Edits to an antibody Fv against Alba 2

The target is the DNA/RNA-binding protein Alba 2 from Saccharolobus solfataricus.

Target sequence: MTEKLNEIVVRKTKNVEDHVLDVIVLFNQGIDEVILKGTGREISKAVDVYNSLKDRLGDGVQLVNVQTGSEVRDRRRISYILLRLKRVY

Starting Fv, numbered sequentially along each chain: VH: QVQLVQSGAEVKKPGSSVKVSCKASGGSFSTSTTSWVRQAPGQGLEYLGWIAASVDITKYNEKFKGRVTITADKSTSTAYMELSSLRSEDTAVYYCARAELVNIENGIWREYWGQGTMVTVSS VL: DVVMTQSPLSLPVTLGQPASISCRSSQSMPPRKARERFYWFQQRPGQSPRRLIYKASNRDSGVPDRFSGSGSGTDFTLKISRVEAEDVGVYYCMQQYGWLRTFGQGTKLEIK

The two are predicted to dock like this:
């Protein structure tokens, strides 16, 4: 059975630090890979979350993959970014 | 300083369900996870699952596939575990345990345990 | 299937003497990852479990320094340098394998 990766959607109403804490909580509970998803204006915030996480953990976190795409929401096309993060021991 | 208070003991018939609550007083719900562990009389500890409510992620021990549901209510700082299709071998003390993040860089957390809830399944 | 095997299962000890409990995981993982995900718990008679050691060797808050943990890979050890009456209870190892947490079967420590 293929493990489904854990996805954290970056929210407009949640600050960067709180998203960083979400990732660290998951890492501490044994989830080694997390996807940060930013949509629309939250794409920049998703990158900010990764940069802050990298500042905090240094070599303890790795950006494994970056994907871009788009989806339809309320009859509008909205761009997104997926940042795949891996905990490094 | 965090206390976890669980709901009271329950006596259930086979085939029914039980829902145990675990309310936290104090601490930060958003940086914590809640786990559920059970212990049959005279037996060891058996892990059921956990929830990270801030990101709506739950994980379950495959042994209980389809019978256990773990939820949380952020507004009341309460986690719940529901076990369905009860059998006599589900008779156990059910514990909640909460892990609360303390140190980001070193990944250190405090761990708190509830007092346990005895669930007796009698035929 | 991850199995955590403790030895011994029953451990009678004279007060003031050392005690040692072994735990072996059926699954291997890189040594640092294995240490980061390994824990010891204590359950005194009639009480809830309590975490003693996290990340293989770090004592939890309020745990006396007579308790120490060591090990890596698949083999871990909990040591009590001088057993006291309050140490009576059952000791469990636990390891996280992904999101799954697996307990050992327990070691009952008692004073002989």
């Amino acid at each position: 059975m293929t493990e489904k990766l854990n996805e954290i959607v970056v929210r407009k109403t949640k600050n960067v630090e709180d998203h960083v804490l979400d990732v660290i909580v998951l890492f501490n509970q044994g989830i080694d890979e997390v996807i940060l998803k930013g949509t629309g204006r939250e794409i920049s915030k998703a990158v900010d979350v990764y940069n802050s996480l990298k500042d905090r953990l240094g070599d303890g976190v790795q950006l494994v993959n970056v994907q871009t795409g788009s989806e339809v929401r309320d009859r509008r096309r909205i761009s997104y970014i997926l940042l795949r993060l891996k905990r490094v021991y | 300083q965090v206390q976890l208070v669980q709901s009271g003991a329950e006596v259930k018939k086979p085939g029914s369900s039980v829902k145990v609550s675990c309310k936290a007083s104090g601490g930060s719900f958003s940086t914590s996870t809640t786990s559920w562990v059970r212990q049959a009389p005279g037996q060891g500890l058996e892990y059921l699952g956990w929830i990270a409510a801030s990101v709506d992620i739950t994980k379950y021990n495959e042994k209980f596939k389809g019978r256990v549901t773990i939820t949380a209510d952020k507004s009341t700082s309460t986690a719940y575990m529901e076990l369905s299709s009860l059998r006599s071998e589900d008779t156990a003390v059910y514990y909640c345990a909460r892990a609360e993040l303390v140190n980001i860089e070193n990944g250190i957390w405090r761990e708190y345990w509830g007092q346990g809830t005895m669930v007796t399944v009698s035929s | 299937d991850v199995v955590m095997t403790q030895s011994p299962l029953s451990l009678p000890v004279t007060l003031g003497q050392p005690a040692s409990i072994s735990c072996r995981s059926s699954q291997s993982m890189p040594p640092r990852k294995a240490r980061e995900r390994f824990y010891w718990f204590q359950q005194r008679p009639g009480q809830s479990p309590r975490r003693l050691i996290y990340k293989a060797s770090n004592r939890d808050s309020g745990v006396p320094d007579r308790f120490s943990g060591s090990g890596s890979g698949t083999d871990f050890t909990l040591k009590i340098s001088r057993v006291e009456a309050e140490d009576v209870g059952v000791y469990y190892c636990m390891q996280q394998y992904g999101w799954l947490r697996t307990f050992g079967q327990g070691t009952k420590l008692e004073i002989k």

All structures and outcomes here are computed predictions, and none was measured in a laboratory.

The first mutant combines VH W109F and VL R37F. VH Trp109 grazes target Asn28 and Gln29, while VL Arg37 forms a salt bridge with target Asp32 and hydrogen bonds to Tyr89 and the Gly30 backbone. Predicted affinity is essentially unchanged, and the starting design is kept. VH Phe109 rests against target Val25, Asn28 and Gln29, and VL Phe37 against Gly30 and Tyr89. Closer packing may offset the lost polar bonds.

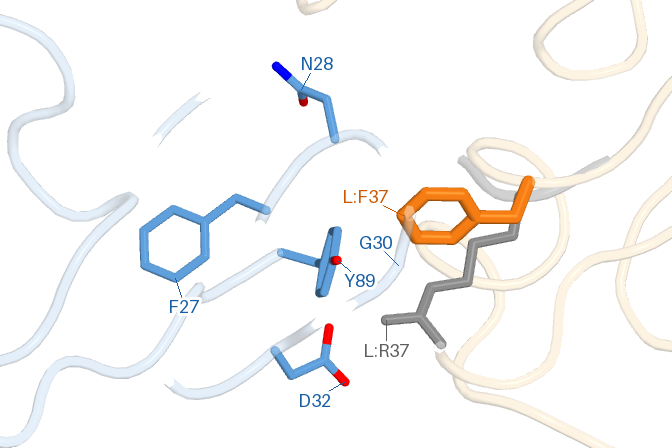
VL R37F near target Gly30, Asp32 and Tyr89, with the old side chain gray, the new one orange and target residues blue. Each close-up shows one of several predicted models, with close polar atoms joined by dashes; a bond that most other predictions lack is treated as absent in the text.

The same pair is next joined by VH T33S and A53P. VH Thr33 lies against target Gln29, and VH Ala53 has no stable contact. Predicted affinity decreases slightly. VH Ser33 hydrogen bonds to target Gln29, VH Pro53 stays off the target, and VH Phe109 only brushes target Asn28. One or both added edits may shift the loops enough to loosen its packing.

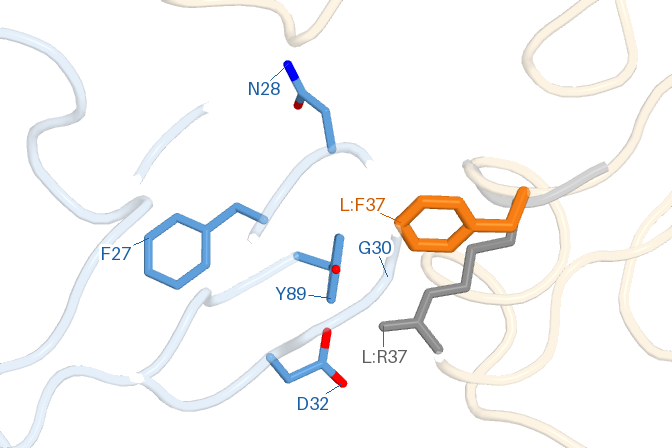
VL R37F beside target Gly30, Asp32 and Tyr89.

VH W109F is then paired with VL F38L. VH Trp109 skims target Asn28 and Gln29, whereas VL Phe38 makes no lasting contact. The mutant is predicted to bind about as well as the start, which is retained. VH Phe109 meets target Val25 and Asn28, and VL Leu38 finds no partner. VH Ile104 loses target Ile24, possibly cancelling any gain.

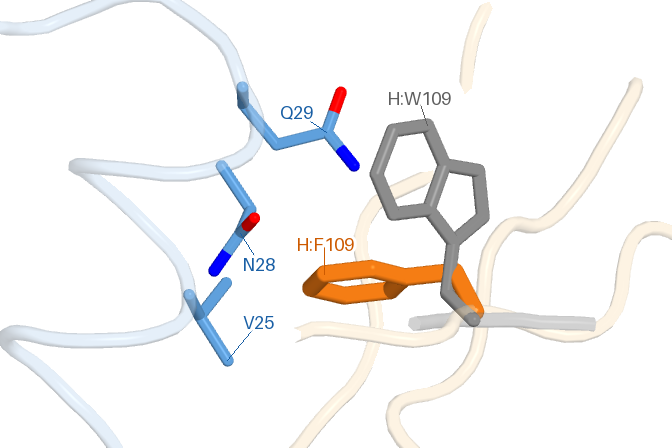
VH W109F with target Val25, Asn28 and Gln29.

Another mutant combines VH G107L and W109F with VL R37F. VH Gly107 and Trp109 lightly touch target Asn28, and VL Arg37 bonds to target Gly30, Asp32 and Tyr89. Predicted affinity increases, making this the best design so far. VH Leu107 and Phe109 both cover target Ile24, the ring also reaching Val25 and Asn28, while VH Ile104 trades target Ile24 for a backbone hydrogen bond to Arg56. Only VH G107L separates this mutant from the first, so it accounts for the gain in this background, probably by burying a hydrophobic part of the target helix that glycine cannot cover.

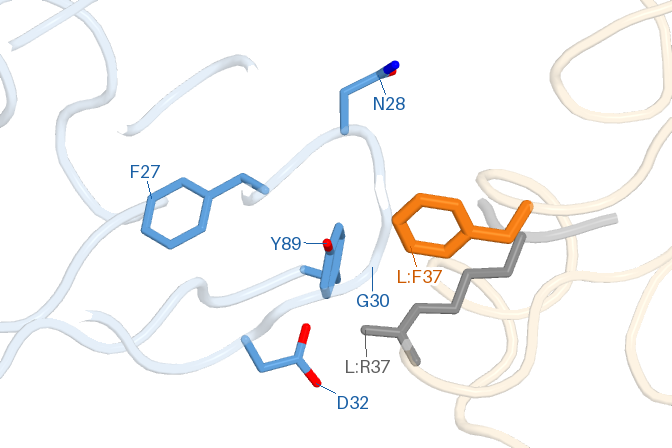
VL R37F among target Asn28, Gly30, Asp32 and Tyr89.

That design receives VH A53P, T58A, A99E and N103D. Of the old residues, only VH Ala99 reaches the target, grazing Gln29. Predicted affinity is slightly higher, and all four edits are carried forward. VH Glu99 hydrogen bonds to target Asn28 and Gln29, while the other three make no stable contact. A carboxylate suits these amide side chains and is the likeliest contributor, although it is not tested alone.

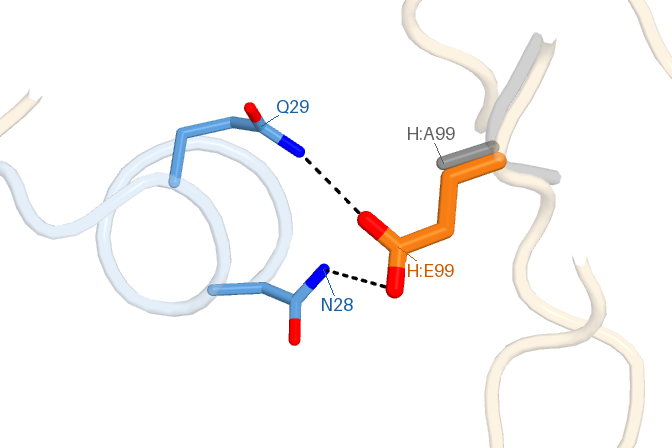
VH A99E with target Asn28 and Gln29.

Next come VH A58T and E99D with VL F37R and G98S. VH Ala58 is off the interface, and VH Glu99 bonds to the two target amides. VL Phe37 lies on target Gly30 and Tyr89, and VL Gly98 skims Gln29 and Gly30. Predicted affinity holds level, so the edits are dropped. VH Asp99 keeps the bond to target Gln29, VL Arg37 contacts target Tyr89 and the Asn28 backbone, and the other edits add no contacts. The shorter acid appears to be an adequate substitute.

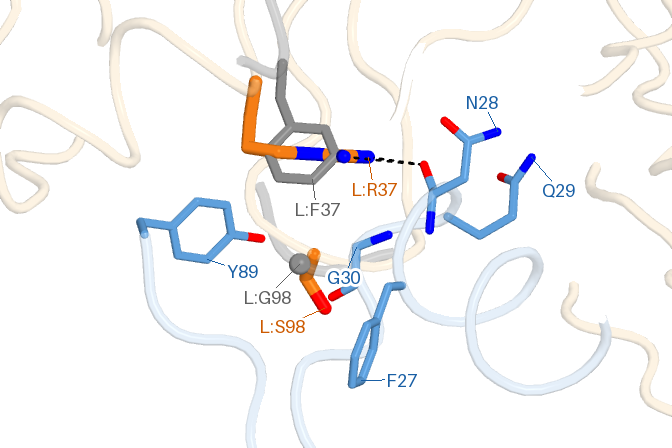
VL F37R and G98S near target Asn28, Gln29, Gly30 and Tyr89.

VH A58T and VL F37R are also tried as a pair, replacing an alanine without target contacts and the ring on target Gly30 and Tyr89. There is little change in predicted affinity, and neither is kept. VL Arg37 regains its salt bridge to target Asp32, as does VL Glu36 to target Arg87, but VL Gln96 loses a bond to the target Gln29 backbone. These salt bridges seem to bring little net benefit.

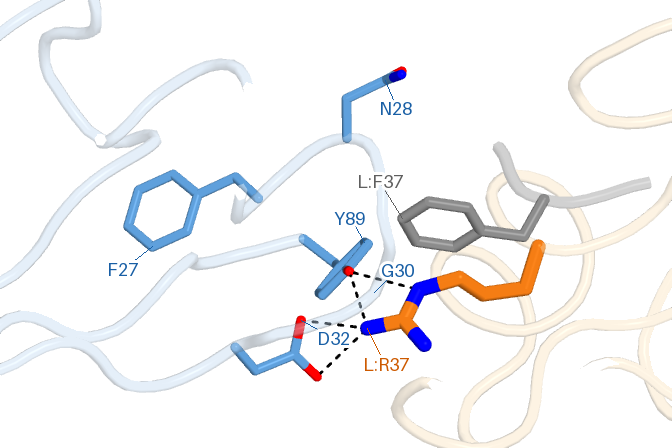
VL F37R beside target Gly30, Asp32 and Tyr89.

The following mutant carries VH E99D with VL F37R and L100P. VH Glu99 bonds to target Asn28 and Gln29, VL Phe37 covers target Gly30 and Tyr89, and VL Leu100 has no stable contact. It is predicted to bind much like the best design so far, which stays. VH Asp99 preserves both bonds, and VL Pro100 remains off the target. VL Arg37 bonds to target Tyr89 and the Phe27 and Asn28 backbone, but repulsion from nearby target Arg87 may offset this.

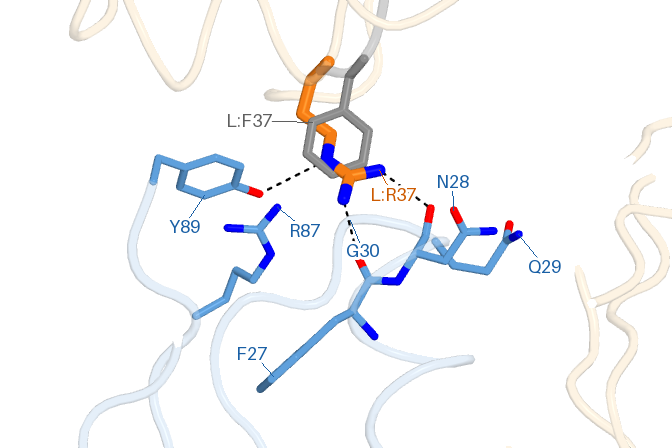
VL F37R with target Phe27, Asn28, Arg87 and Tyr89.

VH E99D and VL F37R are then combined with VH P53A and VL Y97F. The first two again replace partners of target Asn28, Gln29, Gly30 and Tyr89, while VH Pro53 and VL Tyr97 have no lasting contact. Predicted affinity barely moves, and nothing is adopted. VH Asp99 holds both target amides, VL Arg37 pairs with target Asp32, and VL Phe97 reaches target Met1. Contact with a probably mobile chain end may be worth little.

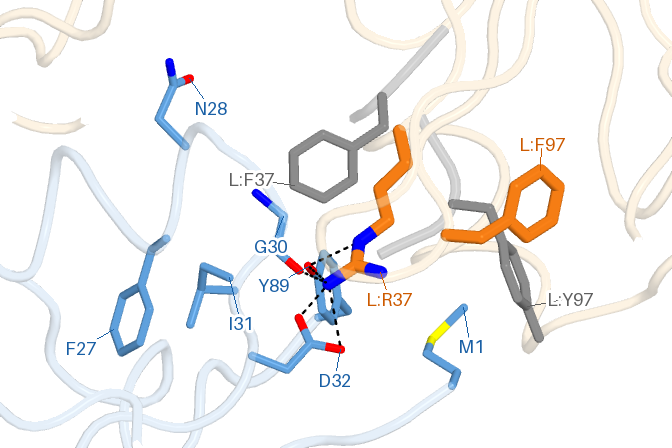
VL F37R and Y97F near target Met1, Gly30, Asp32 and Tyr89.

A further mutant has VH S32Y and V55L with VL F37R and W99Y. VH Ser32 grazes target Val25, and VH Val55 sits among target Ile8, Asp22 and Leu26. VL Phe37 lies on target Gly30 and Tyr89, and VL Trp99 brushes Gln29 and Gly30. Predicted affinity is similar, and the edits are set aside. VH Leu55 keeps the same partners, suggesting room for a larger side chain. VH Tyr32 has no stable contact, VL Tyr99 meets target Leu5, and VL Arg37 pairs with target Asp32 close to Arg87.

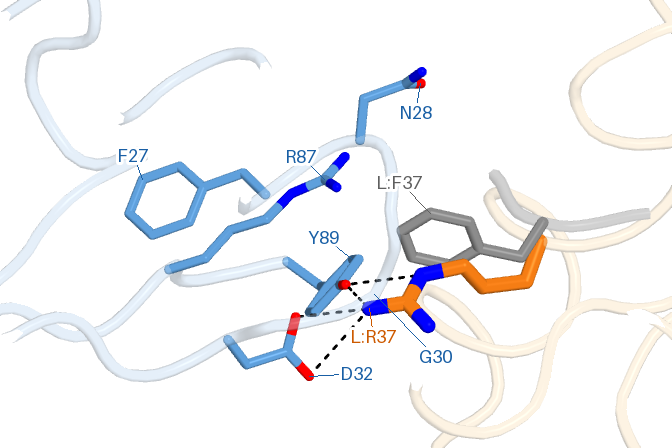
VL F37R among target Gly30, Asp32, Arg87 and Tyr89.

VH V55L and VL F37R recur with VH E105D and F109W. VH Glu105 has no stable contact in the best design so far, whereas VH Phe109 covers target Ile24, Val25 and Asn28. This mutant is predicted to bind worse. VH Asp105 gains a salt bridge to target Arg56 and VH Trp109 keeps the ring's partners, but VH Trp50, Ser54, Leu55 and Lys59 lack the former contacts with target Leu26, Asp22, Ile8 and Asn6, respectively. Because the previous mutant tolerates the two recurring edits, VH E105D or F109W may be unsettling the fit.

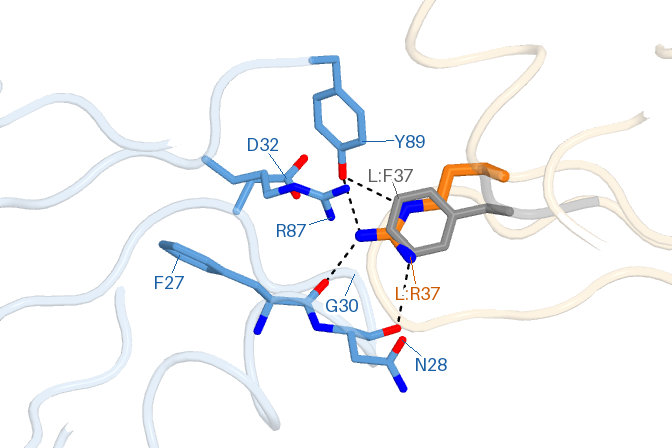
VL F37R with target Phe27, Asn28, Asp32, Arg87 and Tyr89.

VH V55N is tested with VL K33F, F37Q and W99Y. VH Val55 touches target Ile8, Asp22 and Leu26, and VL Lys33 forms a salt bridge with target Asp32. VL Lys33 and Phe37 both meet target Tyr89, while VL Trp99 makes only glancing contact. Predicted affinity stays about the same, and the mutant is not retained. VH Asn55 hydrogen bonds to target Asp22 and VL Gln37 to target Tyr89, which VL Phe33 also touches. VL Tyr99 remains peripheral. The new bonds may compensate for the lost salt bridge and packing.

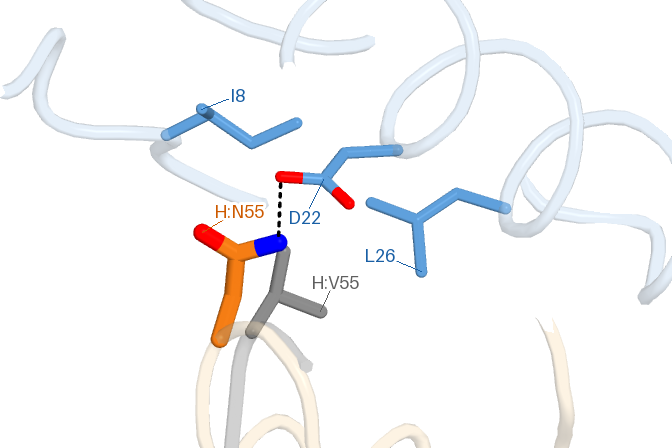
VH V55N beside target Ile8, Asp22 and Leu26.

The next edits are VH S54N and F109L with VL Q96R. VH Ser54 bonds to target Lys14 and Asp22, VH Phe109 covers target Ile24, Val25 and Asn28, and VL Gln96 bonds to the target backbone at Asn28 and Gln29. Predicted affinity decreases. VH Asn54 keeps only target Asp22, VH Leu109 and VL Arg96 keep only target Asn28, and VH Glu99 loses its bond to that residue. Thinner contact along the helix is a plausible cause, though no single edit can be blamed.

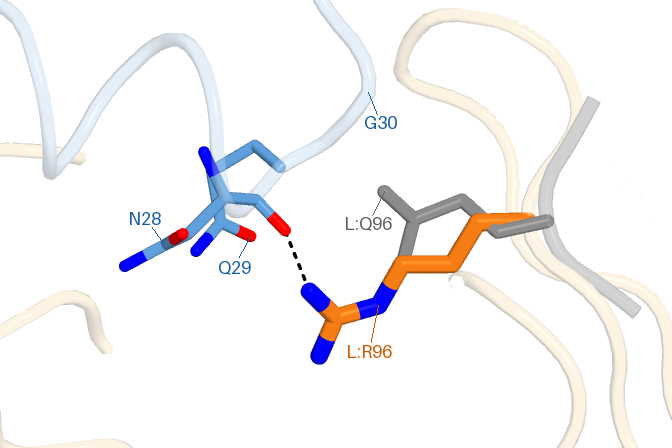
VL Q96R with target Asn28, Gln29 and Gly30.

VH I57Y, E99L and I104D are combined with VL K33A. In that order, the old residues contact target Leu26, the Asn28 and Gln29 pair, Leu21 and Arg56, and Asp32 and Tyr89. Predicted affinity is lower. VH Tyr57 shifts to target Asn6 and Ile31, VH Leu99 cannot bond to the amides, VH Asp104 approaches the like-charged target Glu17, and VL Ala33 loses the salt bridge. Lost hydrogen bonds and charge repulsion could both contribute.

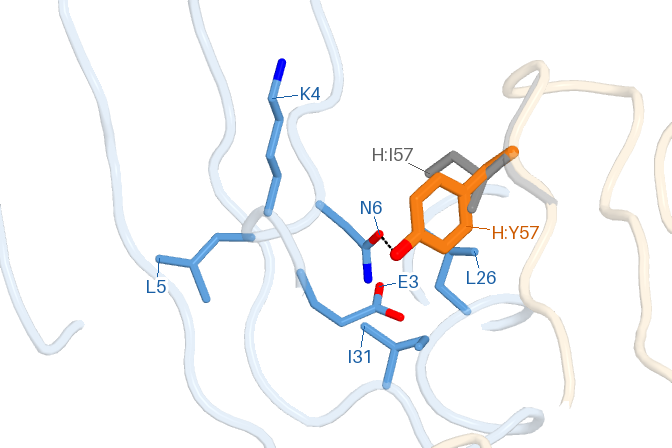
VH I57Y near target Asn6, Leu26 and Ile31.

Another mutant pairs VH T33L with VL K33H. VH Thr33 now hydrogen bonds to target Gln29, and VL Lys33 contacts target Asp32 and Tyr89. The pair is predicted to bind worse. VH Leu33 lies against target Val25 and Gln29 without the hydrogen bond, and VL His33 retains only target Tyr89. Since the mutant containing VL K33F tolerates losing the same salt bridge, the threonine's replacement is the likelier cause.

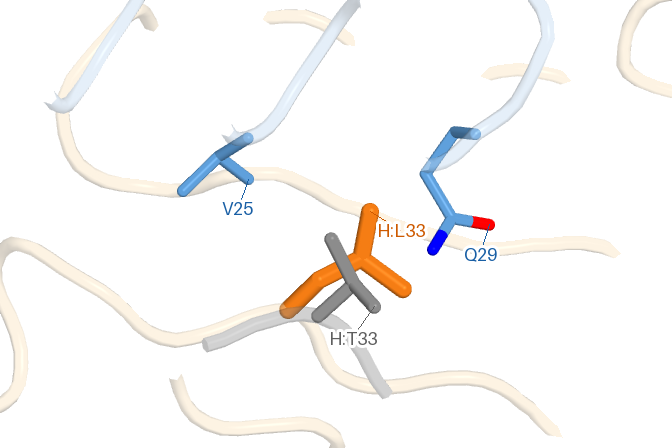
VH T33L with target Val25 and Gln29.

VL F37Q and G98N are made together. VL Phe37 rests on target Gly30 and Tyr89, and VL Gly98 skims target Gln29 and Gly30. Predicted affinity increases slightly, and this becomes the best design so far. VL Gln37 hydrogen bonds to target Tyr89, while VL Asn98 only grazes target Gln29, Gly30 and Asp32. Elsewhere, VH Leu101 reaches target Leu21 and VL Glu36 pairs with target Arg87, although VL Lys55 also nears that positive charge. These small shifts do not reveal which edit helps.

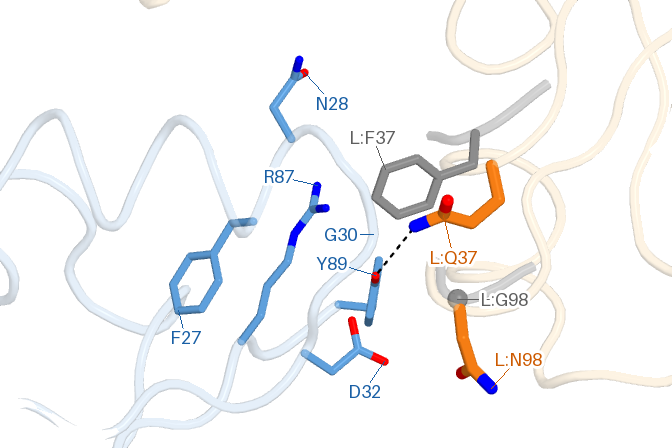
VL F37Q and G98N among target Gly30, Asp32, Arg87 and Tyr89.

On that design, VH E99A is combined with VL Q37R and N98S. VH Glu99 bonds to target Asn28 and Gln29, VL Gln37 bonds to target Tyr89, and VL Asn98 makes light contact around target Gly30. Predicted affinity is lower. VH Ala99 loses both bonds, VL Arg37 bonds to the target Asn28 backbone but sits near Arg87, and VL Ser98 stays peripheral. An earlier mutant with an acid at VH 99 tolerates both VL residues, which points to the missing carboxylate, though undoing the preceding gain may also matter.

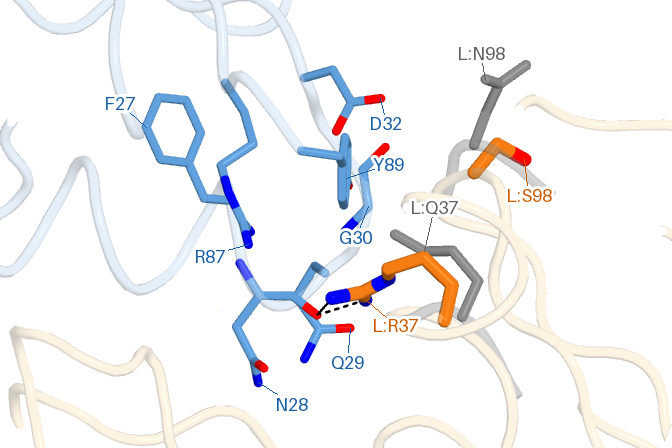
VL Q37R and N98S near target Asn28, Gln29, Gly30, Arg87 and Tyr89.

The best design overall carries VH A53P, T58A, A99E, N103D, G107L and W109F with VL R37Q and G98N. It is predicted to bind far better than the start, and its interface is modelled with confidence.

Final sequence: VH: QVQLVQSGAEVKKPGSSVKVSCKASGGSFSTSTTSWVRQAPGQGLEYLGWIAPSVDIAKYNEKFKGRVTITADKSTSTAYMELSSLRSEDTAVYYCAREELVDIENLIFREYWGQGTMVTVSS VL: DVVMTQSPLSLPVTLGQPASISCRSSQSMPPRKAREQFYWFQQRPGQSPRRLIYKASNRDSGVPDRFSGSGSGTDFTLKISRVEAEDVGVYYCMQQYNWLRTFGQGTKLEIK

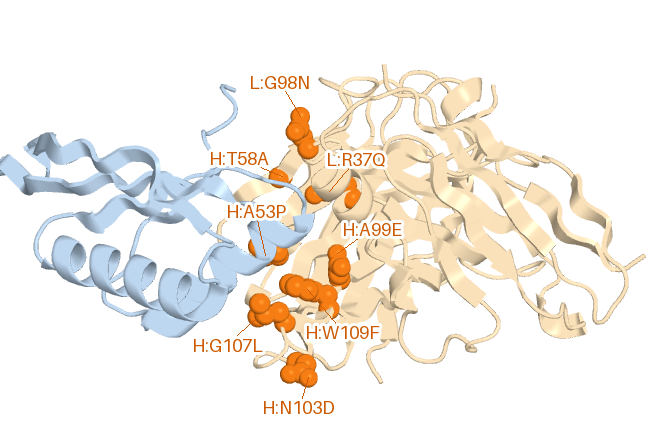
The whole final complex, with the target pale blue, the binder pale orange and side chains that differ from the start as orange spheres.

The predictions favor a binder that covers the target helix at Leu21, Ile24 and Val25 with hydrophobic side chains. VH Leu107 has the clearest support, working alongside VH Leu101, Ile104 and Phe109. Target Asn28 and Gln29 appear to want hydrogen-bonding partners: an acid at VH 99, either glutamate or aspartate, and threonine at VH 33. VH Trp50, Val55 and Ile57 cover target Leu26, with VH Ser54 bonding to target Asp22. The region around target Tyr89 is more permissive, accepting arginine, phenylalanine or glutamine at VL 37, with a slight predicted preference for VL Gln37 together with VL Asn98.

The predictions give little reward for extra salt bridges to target Asp32 or for contacts with the target's N-terminus. On the evidence of combined edits only, they disfavor nonpolar residues at VH 99, leucine at VH 33, an acid at VH 104 near target Glu17, and replacing VH Phe109 once VH Leu107 is in place.